The target is 2-keto-4-pentenoate hydratase from Bradyrhizobium.

Target sequence: MCHISACRHLCLRQCSPIPEVEYQARLGADLPPRAEPYTVQEVGDAVASLHPGIELAECRFVHDAAFPPMPAILADGAGSGSIVLGEAIADWRSRDIANQDVVLNCNGALRRRGSAAEAIDHPLVPLTWLANELSRTGIGLRAGQTVSTGTLTGMLRPKAGETYVADFGPLGNVSATYA

Starting antibody Fv, numbered sequentially along each chain: VH: QVQLVQSGAEVKKPGSSVKVSCKASGYIFKLHALHWVRQAPGQGLEWIGYIIAAFGTTEYNQKFKDKATITADESTNTAYMELSSLRSEDTAVYYCARLDDGGRYWGQGTLVTVSS VL: DIQMTQSPSTLSASVGDRVTITCSASSSNNYIHWYQQKPGKAPKLLIYTVSNLASGVPARFSGSGSGTEFTLTISSLQPDDFATYYCHQSYKLPLTFGQGTKVEVK

The two are predicted to dock like this:
């Protein structure tokens, strides 16, 4: 099922994509390269919608110098895997995103938990960092892109037949089933 | 480390107003909701509302919507709650809180006493 | 609004006792938290999201439950544990608390 296409020394291993529970940010405005660093407020104003999500991540690029830098991989939205998006969080700017405890259940049993406050502080923090990293490279972020903001629950290895439900409480939920 | 330090106790007459402050440190103040909770003498806890300073957004318990006004000053990392038209039943300890993981960070409380 | 109902309202216990406090939510959710409060002090988080022990909280505290019924258990009561305990739901606005359970010396 899973091929670690980004890691040549791991290409002989079969693995399921790693489920990463995270907030996904859809941009509604461009964040082009510029001299002044973007503020978290400016980046937040560019986000059209925020979503619960599970990223089904392939093997990471970062441990091999021949592969692209991590910021470019994160900006690719569709890079090394697929994304299961929950519905947009209603009125996300008025919701207490950072403190929301997120519970990852596997076949109805608790497997992981986390929160933005613990892992990333707030989804806008890594997104702002990314906007500024990409600004230095001359690439920038564009309206319509969907950006992963970092796993809330760490990494785990799924097995065939498992159904994962990421419960974001009142913010929504999202699920993925491994075949 | 995260700290929430509130202004001191207040004694007020009925009909007046009071503004309680909560100065935050140790985190990115404007991105995290800052909640207000009250506890009348001998009573339980009641949630009043919160503010997210970065977007200027507030949420209120309907019970307190005409009583409390929550604001914030990002330049000083300080949240405020103003209580208007004070009555004796507004006598309580008022807490500010950041409710990460179900309320890990609380201010020390501010006693507001309303008496003639 | 989600009503949180605690039982009992007051509980007399001795050091070493196993103490169980229950909390019923008027609608199902798994975002139930437990606080301890001593006179003149702010509430202190013990358990979050039903069963997760907060940092620095002694292991004698535990939480359990699902759906609408939840419990806080103190396996062996210590002198420091005489206090009032509140359950709290963070699932739906307005945020609500149980009415409290006072654990006092027998």
């Amino acid at each position: 099922m899973c091929h670690i296409s980004a890691c040549r020394h791991l290409c002989l291993r079969q693995c399921s994509p790693i489920p990463e529970v995270e907030y996904q940010a859809r941009l509604g405005a461009d964040l082009p390269p510029r001299a002044e660093p973007y503020t978290v407020q400016e980046v937040g104003d560019a986000v059209a919608s925020l979503h619960p999500g599970i990223e089904l991540a392939e093997c990471r690029f970062v441990h091999d110098a021949a592969f692209p830098p991590m910021p470019a991989i994160l900006a690719d939205g569709a890079g090394s895997g697929s994304i299961v998006l929950g519905e947009a969080i209603a009125d996300w700017r008025s919701r207490d995103i950072a403190n929301q405890d997120v519970v990852l259940n596997c076949n109805g049993a608790l497997r992981r938990r986390g929160s933005a406050a613990e892992a990333i502080d707030h989804p806008l923090v890594p997104l702002t960092w990314l906007a500024n990293e990409l600004s230095r490279t001359g690439i920038g972020l564009r309206a319509g892109q969907t950006v992963s903001t970092g796993t809330l629950t760490g990494m785990l290895r799924p097995k065939a037949g498992e159904t994962y439900v990421a419960d974001f409480g009142p913010l929504g939920n999202v699920s993925a089933t491994y075949a | 480390q995260v700290q929430l330090v509130q202004s001191g106790a207040e004694v007020k007459k009925p009909g007046s107003s009071v503004k309680v402050s909560c100065k935050a440190s140790g985190y990115i103040f404007k991105l995290h909701a800052l909640h207000w909770v009250r506890q009348a003498p001998g009573q339980g806890l009641e949630w009043i509302g919160y503010i997210i300073a970065a977007f200027g957004t507030t949420e209120y318990n309907q019970k307190f919507k005409d009583k409390a006004t929550i604001t914030a000053d990002e330049s000083t990392n300080t949240a405020y709650m103003e209580l208007s038209s004070l009555r004796s039943e507004d006598t309580a300890v008022y807490y500010c809180a950041r409710l990460d993981d179900g309320g890990r960070y609380w201010g020390q409380g501010t006693l507001v006493t309303v008496s003639s | 609004d989600i009503q949180m109902t605690q039982s009992p309202s007051t509980l007399s216990a001795s050091v070493g006792d196993r103490v169980t406090i229950t909390c019923s939510a008027s609608s199902s959710n798994n975002y139930i938290h437990w606080y301890q409060q001593k006179p003149g002090k702010a509430p202190k988080l013990l358990i979050y999201t039903v069963s997760n022990l907060a940092s620095g909280v002694p292991a004698r505290f535990s939480g359990s439950g699902s759906g609408t019924e939840f419990t806080l258990t103190i396996s062996s009561l210590q002198p420091d544990d005489f206090a009032t305990y509140y359950c709290h739901q963070s699932y739906k606005l307005p945020l609500t608390f149980g009415q409290g359970t006072k654990v006092e010396v027998k």

All structures here are computed, and every effect on binding comes from a model's assessment of a predicted interface rather than from measurement.

## Round 1: light 52

The first replacement is light asparagine 52 to serine, in CDR-L2. The modelled interface improves, and this variant becomes the incumbent.

Asn52 packs against target Arg113, whereas the shorter serine only grazes it. Less contact is an unexpected route to a gain, and the contacts do not explain it. One possibility is that a small polar residue leaves the long arginine side chain more room to settle.

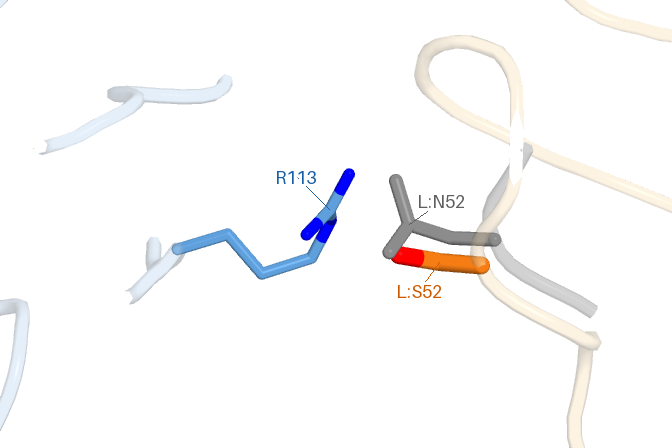
Light asparagine 52 to serine beside target Arg113, with the old side chain in gray, the new one in orange and the target in blue. The close-ups each come from a single predicted structure, whose polar contacts are dashed; a bond that most other predictions lack is treated as absent in the text.

## Round 2: heavy 30, light 52 and 93

This round combines heavy lysine 30 to isoleucine, light serine 52 to asparagine and light leucine 93 to proline. Computed binding goes down, so the incumbent stays.

In CDR-H1, isoleucine packs on target Val40 just as lysine does. The restored light Asn52 again lies against target Arg113, and light 93, in CDR-L3, makes no lasting contact with either side chain. Elsewhere, heavy Phe55 gains packing on target Gly44, but heavy Ile28 loses its packing on target Asp121 and light Tyr31 its hydrogen bond to the backbone of target Asp167. Undoing round 1 probably contributes, though the other replacements may share the blame.

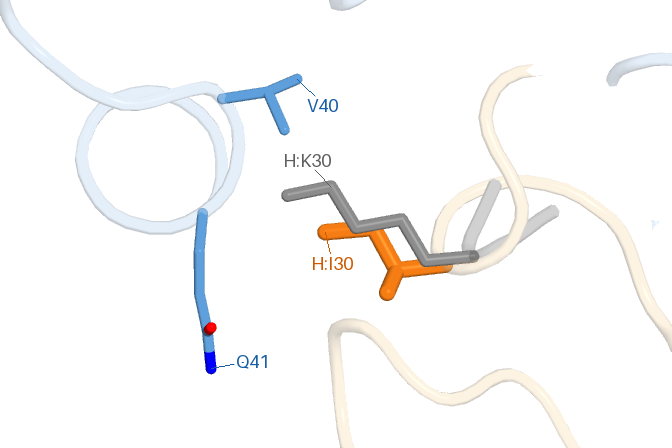
Heavy lysine 30 to isoleucine, with target Val40 and Gln41.

## Round 3: heavy 102

Heavy glycine 102 to serine is tried alone, in CDR-H3. Predicted binding is essentially unchanged, and the incumbent is retained.

Glycine has no stable contact with the target, while the serine hydroxyl forms a hydrogen bond to target Glu118. The pairing is chemically sensible, but an exposed bond may do little more than replace bonds to water.

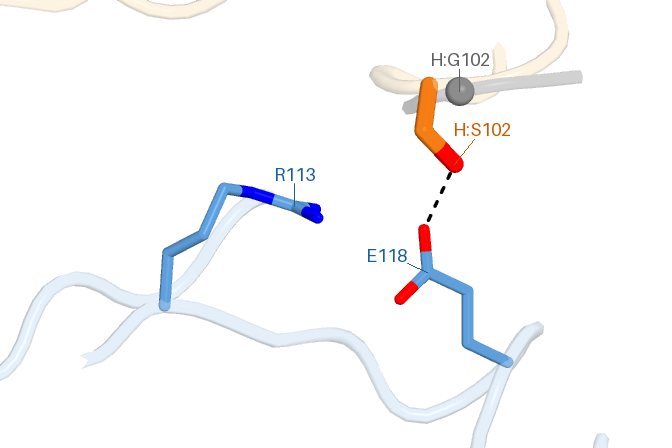
Heavy glycine 102 to serine, with target Arg113 and Glu118.

## Round 4: heavy 102, light 30 and 90

Heavy glycine 102 to serine returns, together with light asparagine 30 to serine and light serine 90 to arginine. The combination is predicted to boost binding, and all three replacements enter the new incumbent.

Light Ser90, in CDR-L3, has no persistent contact, but arginine reaches far enough to form a salt bridge with target Asp101. Neither heavy 102 nor light 30, in CDR-L1, holds a contact before or after, and light Tyr31 gives up a hydrogen bond to the backbone of target Asp101. The arginine is the likeliest contributor, since it brings positive charge to an acidic patch that also faces the antibody's own heavy Asp101. Its effect is not isolated, however.

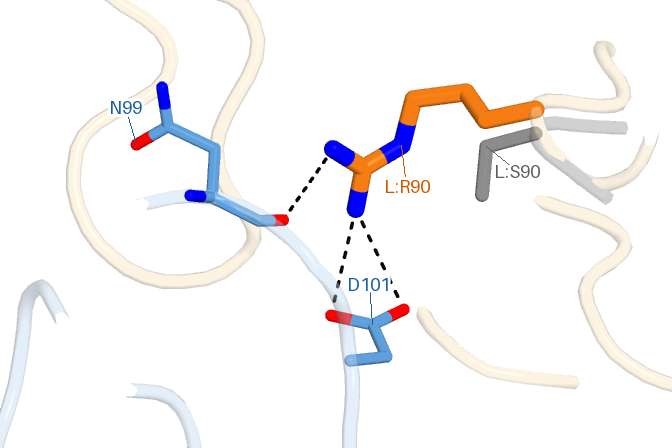
Light serine 90 to arginine, with target Asn99 and Asp101.

## Round 5: heavy 31

The replacement is heavy leucine 31 to methionine, in CDR-H1. The modelled interface deteriorates sharply, and leucine is kept.

Leucine packs on target Val40 and His122. Methionine keeps that packing and extends to target Leu124, so the contacts alone do not account for the loss. A compact, branched side chain may fit here better than a longer, more flexible one.

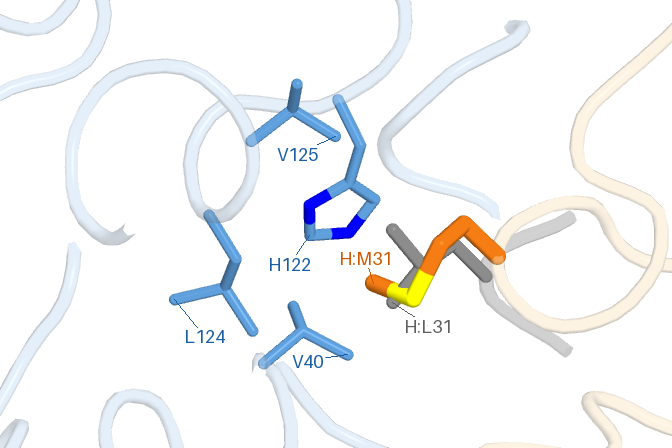
Heavy leucine 31 to methionine, with target Val40, His122, Leu124 and Val125.

## Round 6: heavy 102 and light 90

Heavy serine 102 to glycine is paired with light arginine 90 to asparagine. Computed binding falls, leaving the incumbent in place.

The salt bridge from light 90 to target Asp101 disappears. The neutral, shorter asparagine only brushes target Asn99, as does heavy Gly102, and heavy Asp101 now packs against target Glu118, another acid. Because serine and glycine at heavy 102 perform alike in round 3, losing the arginine is the more plausible cause.

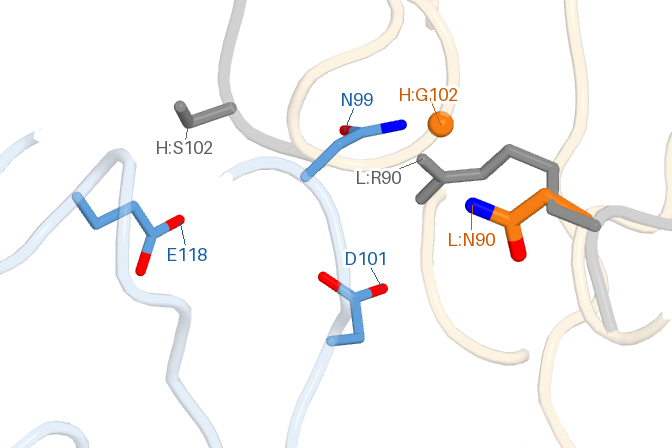
Light arginine 90 to asparagine and heavy serine 102 to glycine, with target Asn99, Asp101 and Glu118.

## Round 7: heavy 28 and 101

Next come heavy isoleucine 28 to proline and heavy aspartate 101 to glutamate. Together they are predicted to diminish binding, and neither is adopted.

In CDR-H1, Ile28 lightly touches target Asp121 and Val125, while proline packs on Asp121. Nearby heavy His32 loses its hydrogen bond to that same residue. In CDR-H3, heavy Asp101 sits near the like charges of target Asp101 and Glu118 but forms a salt bridge with target Arg113. Glutamate keeps the unfavorable neighbors and trades the bridge for a hydrogen bond to target Ser115. Either lost interaction could explain the decline.

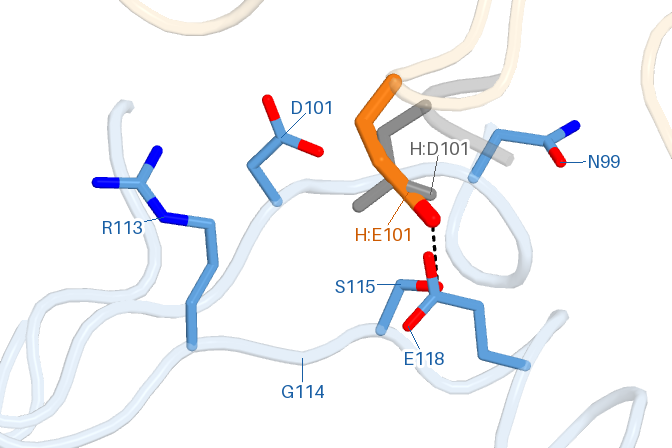
Heavy aspartate 101 to glutamate, with target Asn99, Asp101, Arg113, Gly114, Ser115 and Glu118.

## Round 8: heavy 50, light 52 and 91

The replacements are heavy tyrosine 50 to phenylalanine, light serine 52 to isoleucine and light tyrosine 91 to threonine. The modelled interface deteriorates, and the incumbent stands.

Without its hydroxyl, heavy 50 in CDR-H2 can no longer hydrogen bond to the backbone of target Ser94. Light Ile52 adds only glancing contacts with target Val103 and Leu110 alongside Arg113. In CDR-L3, Tyr91 packs on target Gly169 and Pro170, whereas threonine scarcely reaches the proline. Light Tyr31 picks up packing on Pro170, but heavy His35 loses its hydrogen bond to target Asp96 and heavy Ile52 its packing on target Arg95. The cost may be spread across both chains.

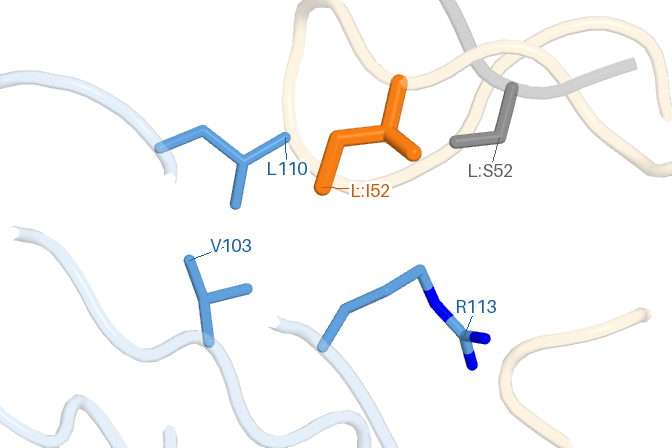
Light serine 52 to isoleucine, with target Val103, Leu110 and Arg113.

## Round 9: heavy 55 and 57, light 91

Heavy phenylalanine 55 to tryptophan accompanies heavy threonine 57 to glycine and light tyrosine 91 to leucine. Computed binding drops steeply, and all three are discarded.

The variant cannot be placed reliably on the target, so only the old contacts offer clues. In the incumbent's CDR-H2, Phe55 packs on target Trp92, Arg93 and Leu124, while Thr57 hydrogen bonds to the Arg93 backbone and packs on Ser94. Tryptophan may be too bulky, and glycine has no side chain to make those contacts. Leucine also removes the flat light-chain ring from target Gly169 and Pro170.

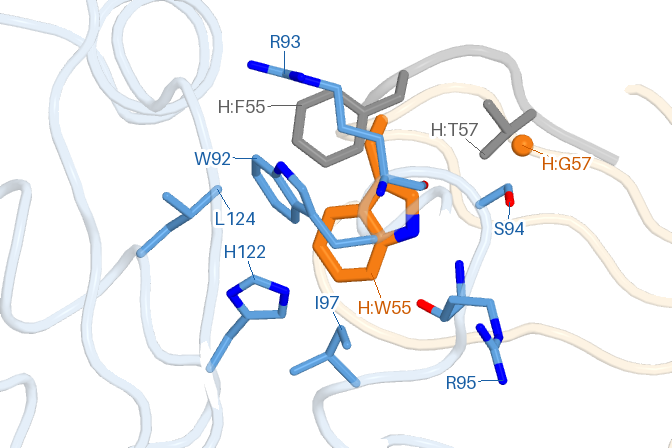
Heavy phenylalanine 55 to tryptophan and threonine 57 to glycine, laid onto the earlier design's pose, with target Trp92, Arg93, Ser94, Arg95, Ile97, His122 and Leu124.

## Round 10: heavy 55 and 101, light 48

This variant carries heavy phenylalanine 55 to leucine, heavy aspartate 101 to tyrosine and light tyrosine 48 to glutamate. A large loss of binding is predicted, and the incumbent remains.

No dependable binding geometry emerges. The replacements remove the aromatic ring beside target Trp92 and alter two partners of target Arg113: heavy Asp101, with its salt bridge, and framework light Tyr48, which both packs on the arginine and hydrogen bonds to it. Glutamate could in principle pair with Arg113, but it does not rescue this combination.

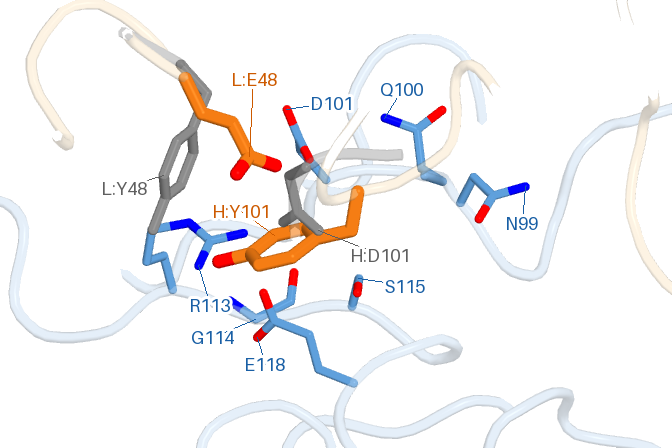
Heavy aspartate 101 to tyrosine and light tyrosine 48 to glutamate, laid onto the earlier design's pose, with target Asn99, Gln100, Asp101, Arg113, Gly114, Ser115 and Glu118.

## Round 11: heavy 52, 55 and 101

Heavy isoleucine 52 to threonine joins heavy phenylalanine 55 to glutamine and heavy aspartate 101 to threonine. The modelled interface deteriorates severely, so nothing carries forward.

The variant's position on the target is again uncertain. In the incumbent, heavy Ile52 packs on target Ser94 and Arg95, next to the patch covered by Phe55. Making both residues polar probably weakens the nonpolar core of CDR-H2. Threonine at heavy 101 removes a repulsive charge, but also the means of forming a salt bridge with target Arg113.

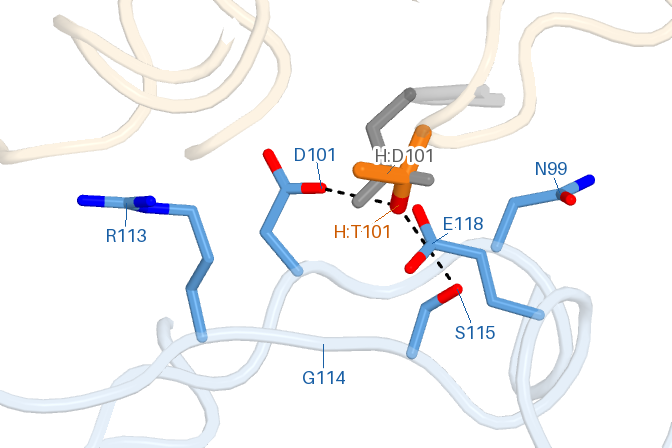
Heavy aspartate 101 to threonine, with target Asn99, Asp101, Arg113, Gly114, Ser115 and Glu118.

## Round 12: heavy 31 and 99, light 91

Here the replacements are heavy leucine 31 to arginine, heavy leucine 99 to serine and light tyrosine 91 to lysine. Computed binding goes down a long way, and the incumbent holds.

With no trustworthy arrangement of the complex, the explanation is tentative. Long, charged side chains replace the packing of heavy Leu31 on target Val40 and His122 and of light Tyr91 on target Gly169 and Pro170. Heavy Leu99, in CDR-H3, only skims target Asp96 and Asn99, though it may support its own loop. The result fits the preference for leucine at heavy 31 in round 5.

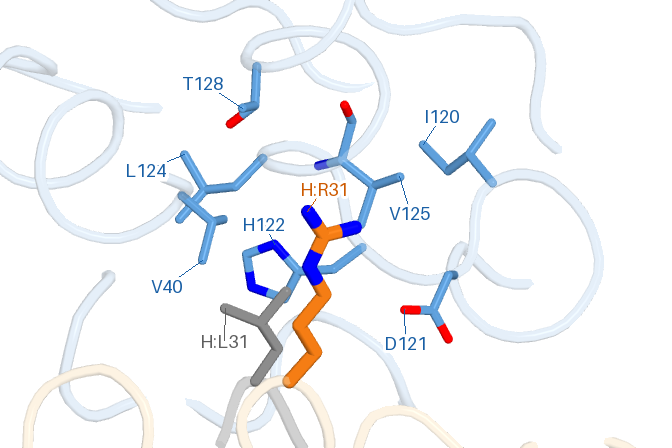
Heavy leucine 31 to arginine, laid onto the earlier design's pose, with target Val40, Ile120, Asp121, His122, Leu124, Val125 and Thr128.

## Round 13: heavy 52

Heavy isoleucine 52 to asparagine is the sole replacement. It is predicted to diminish binding greatly, and isoleucine stays.

This change alone leaves the antibody without a well-defined placement. Asparagine is similar in size but polar, which suggests that isoleucine's nonpolar packing on target Ser94 and Arg95 is central to the interface. Even polar target residues offer backbone and aliphatic surface for a hydrophobic side chain to cover.

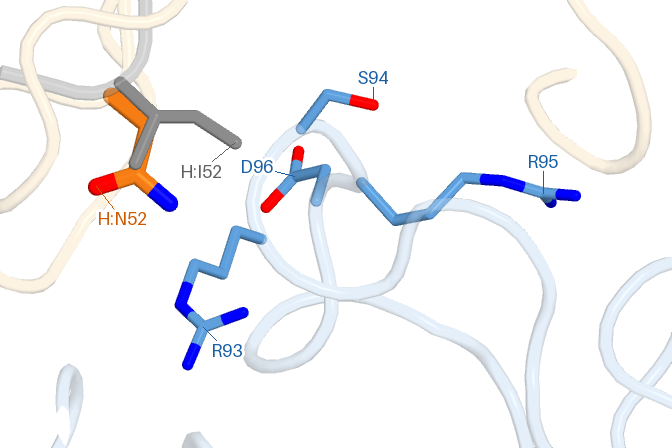
Heavy isoleucine 52 to asparagine, with target Arg93, Ser94, Arg95 and Asp96.

## Round 14: heavy 57 and 100

Heavy threonine 57 to serine is combined with heavy aspartate 100 to serine. Computed binding goes up, and the variant takes over as the incumbent.

Ser57 preserves threonine's hydrogen bond to the backbone of target Arg93 and its packing on Ser94. In CDR-H3, Ser100 packs on target Asn99 as aspartate does. Heavy Ser102 gains a hydrogen bond to target Glu118, while heavy His35 loses its bond to target Asp96. Removing a negative charge from a loop facing target Asp101 and Glu118 is a plausible source of the gain, although the two replacements are not tested separately.

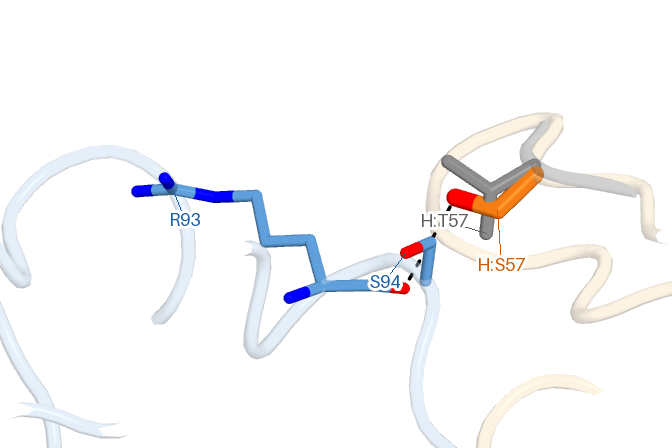
Heavy threonine 57 to serine, with target Arg93 and Ser94.

## Round 15: heavy 52 and 100

This round pairs heavy isoleucine 52 to asparagine with heavy serine 100 to isoleucine. The modelled interface deteriorates markedly, and the incumbent is unchanged.

Asn52 exchanges packing on target Ser94 and Arg95 for a hydrogen bond to the Arg95 backbone. Ile100 keeps the contact with target Asn99 and adds Ala117. Around them, heavy His35 and Tyr50 gain contacts with target Asp96, but heavy Ala33 loses its backbone hydrogen bond there. Heavy His32 gives up its bond to target Asn99 and gains one to the Asp121 backbone, while heavy Ile28 loses its packing on Asp121. Given round 13, Asn52 is the main suspect, as its new hydrogen bond does not appear to make up for the lost packing.

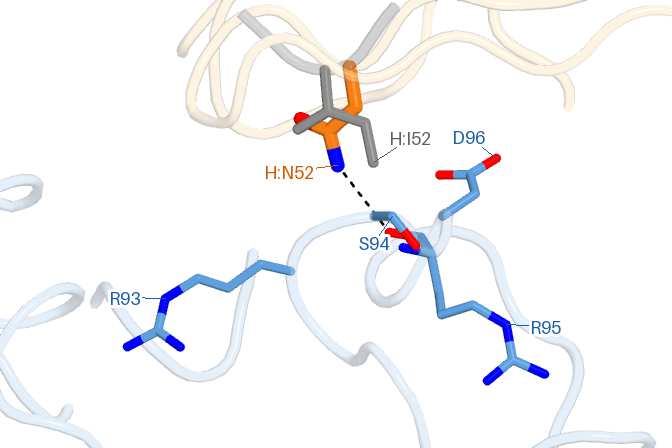
Heavy isoleucine 52 to asparagine, with target Arg93, Ser94, Arg95 and Asp96.

## The resulting design

The best design is the incumbent from round 14, with a confidently modelled interface and predicted binding far above that of the start. It carries heavy Ser57, Ser100 and Ser102, and light Ser30, Ser52 and Arg90.

Final sequence: VH: QVQLVQSGAEVKKPGSSVKVSCKASGYIFKLHALHWVRQAPGQGLEWIGYIIAAFGSTEYNQKFKDKATITADESTNTAYMELSSLRSEDTAVYYCARLSDSGRYWGQGTLVTVSS VL: DIQMTQSPSTLSASVGDRVTITCSASSSNSYIHWYQQKPGKAPKLLIYTVSSLASGVPARFSGSGSGTEFTLTISSLQPDDFATYYCHQRYKLPLTFGQGTKVEVK

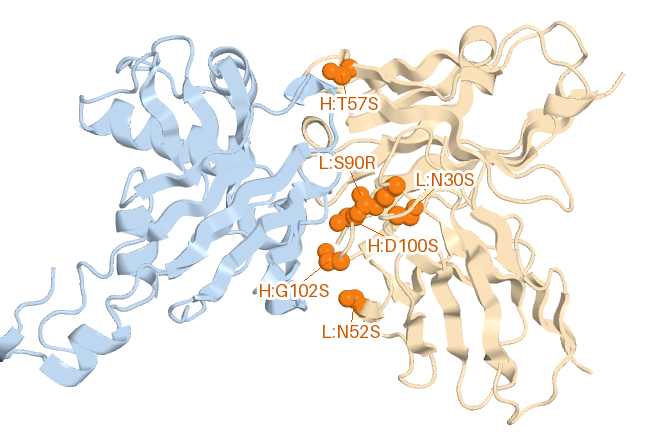
The whole final complex, with the target in pale blue, the antibody in pale orange and side chains that differ from the start as orange spheres.

## What this target wants

The predictions favor closely fitted nonpolar packing from the heavy chain. The clearest cases, each supported by a single replacement, are Ile52 against target Ser94 and Arg95, and Leu31 against target Val40 and His122. Heavy Phe55, covering target Gly44, Trp92, Arg93 and Leu124, and light Tyr91, on target Gly169 and Pro170, also look worth keeping, although they are only ever changed in combinations. Hydroxyl groups at heavy 50 and 57 suit the backbone of target Ser94 and Arg93.

Near target Asn99, Asp101 and Glu118, the predictions favor less negative charge, with serine at heavy 100 and arginine at light 90. In the final model that arginine hydrogen bonds to the Asn99 backbone, so its value may not rest on one fixed salt bridge. Heavy Asp101 is an exception, since no variant replacing it does better. Beside target Arg113, serine is preferred at light 52, where it ends up hydrogen bonding to the arginine while light Tyr48 packs against it.

The changes to avoid, by these predictions, are polar residues at heavy 52, longer side chains at heavy 31 and combinations that replace the aromatic rings at heavy 55 or light 91. An added contact is not enough reason to accept a replacement, because several variants gain one and still leave computed binding level or lower.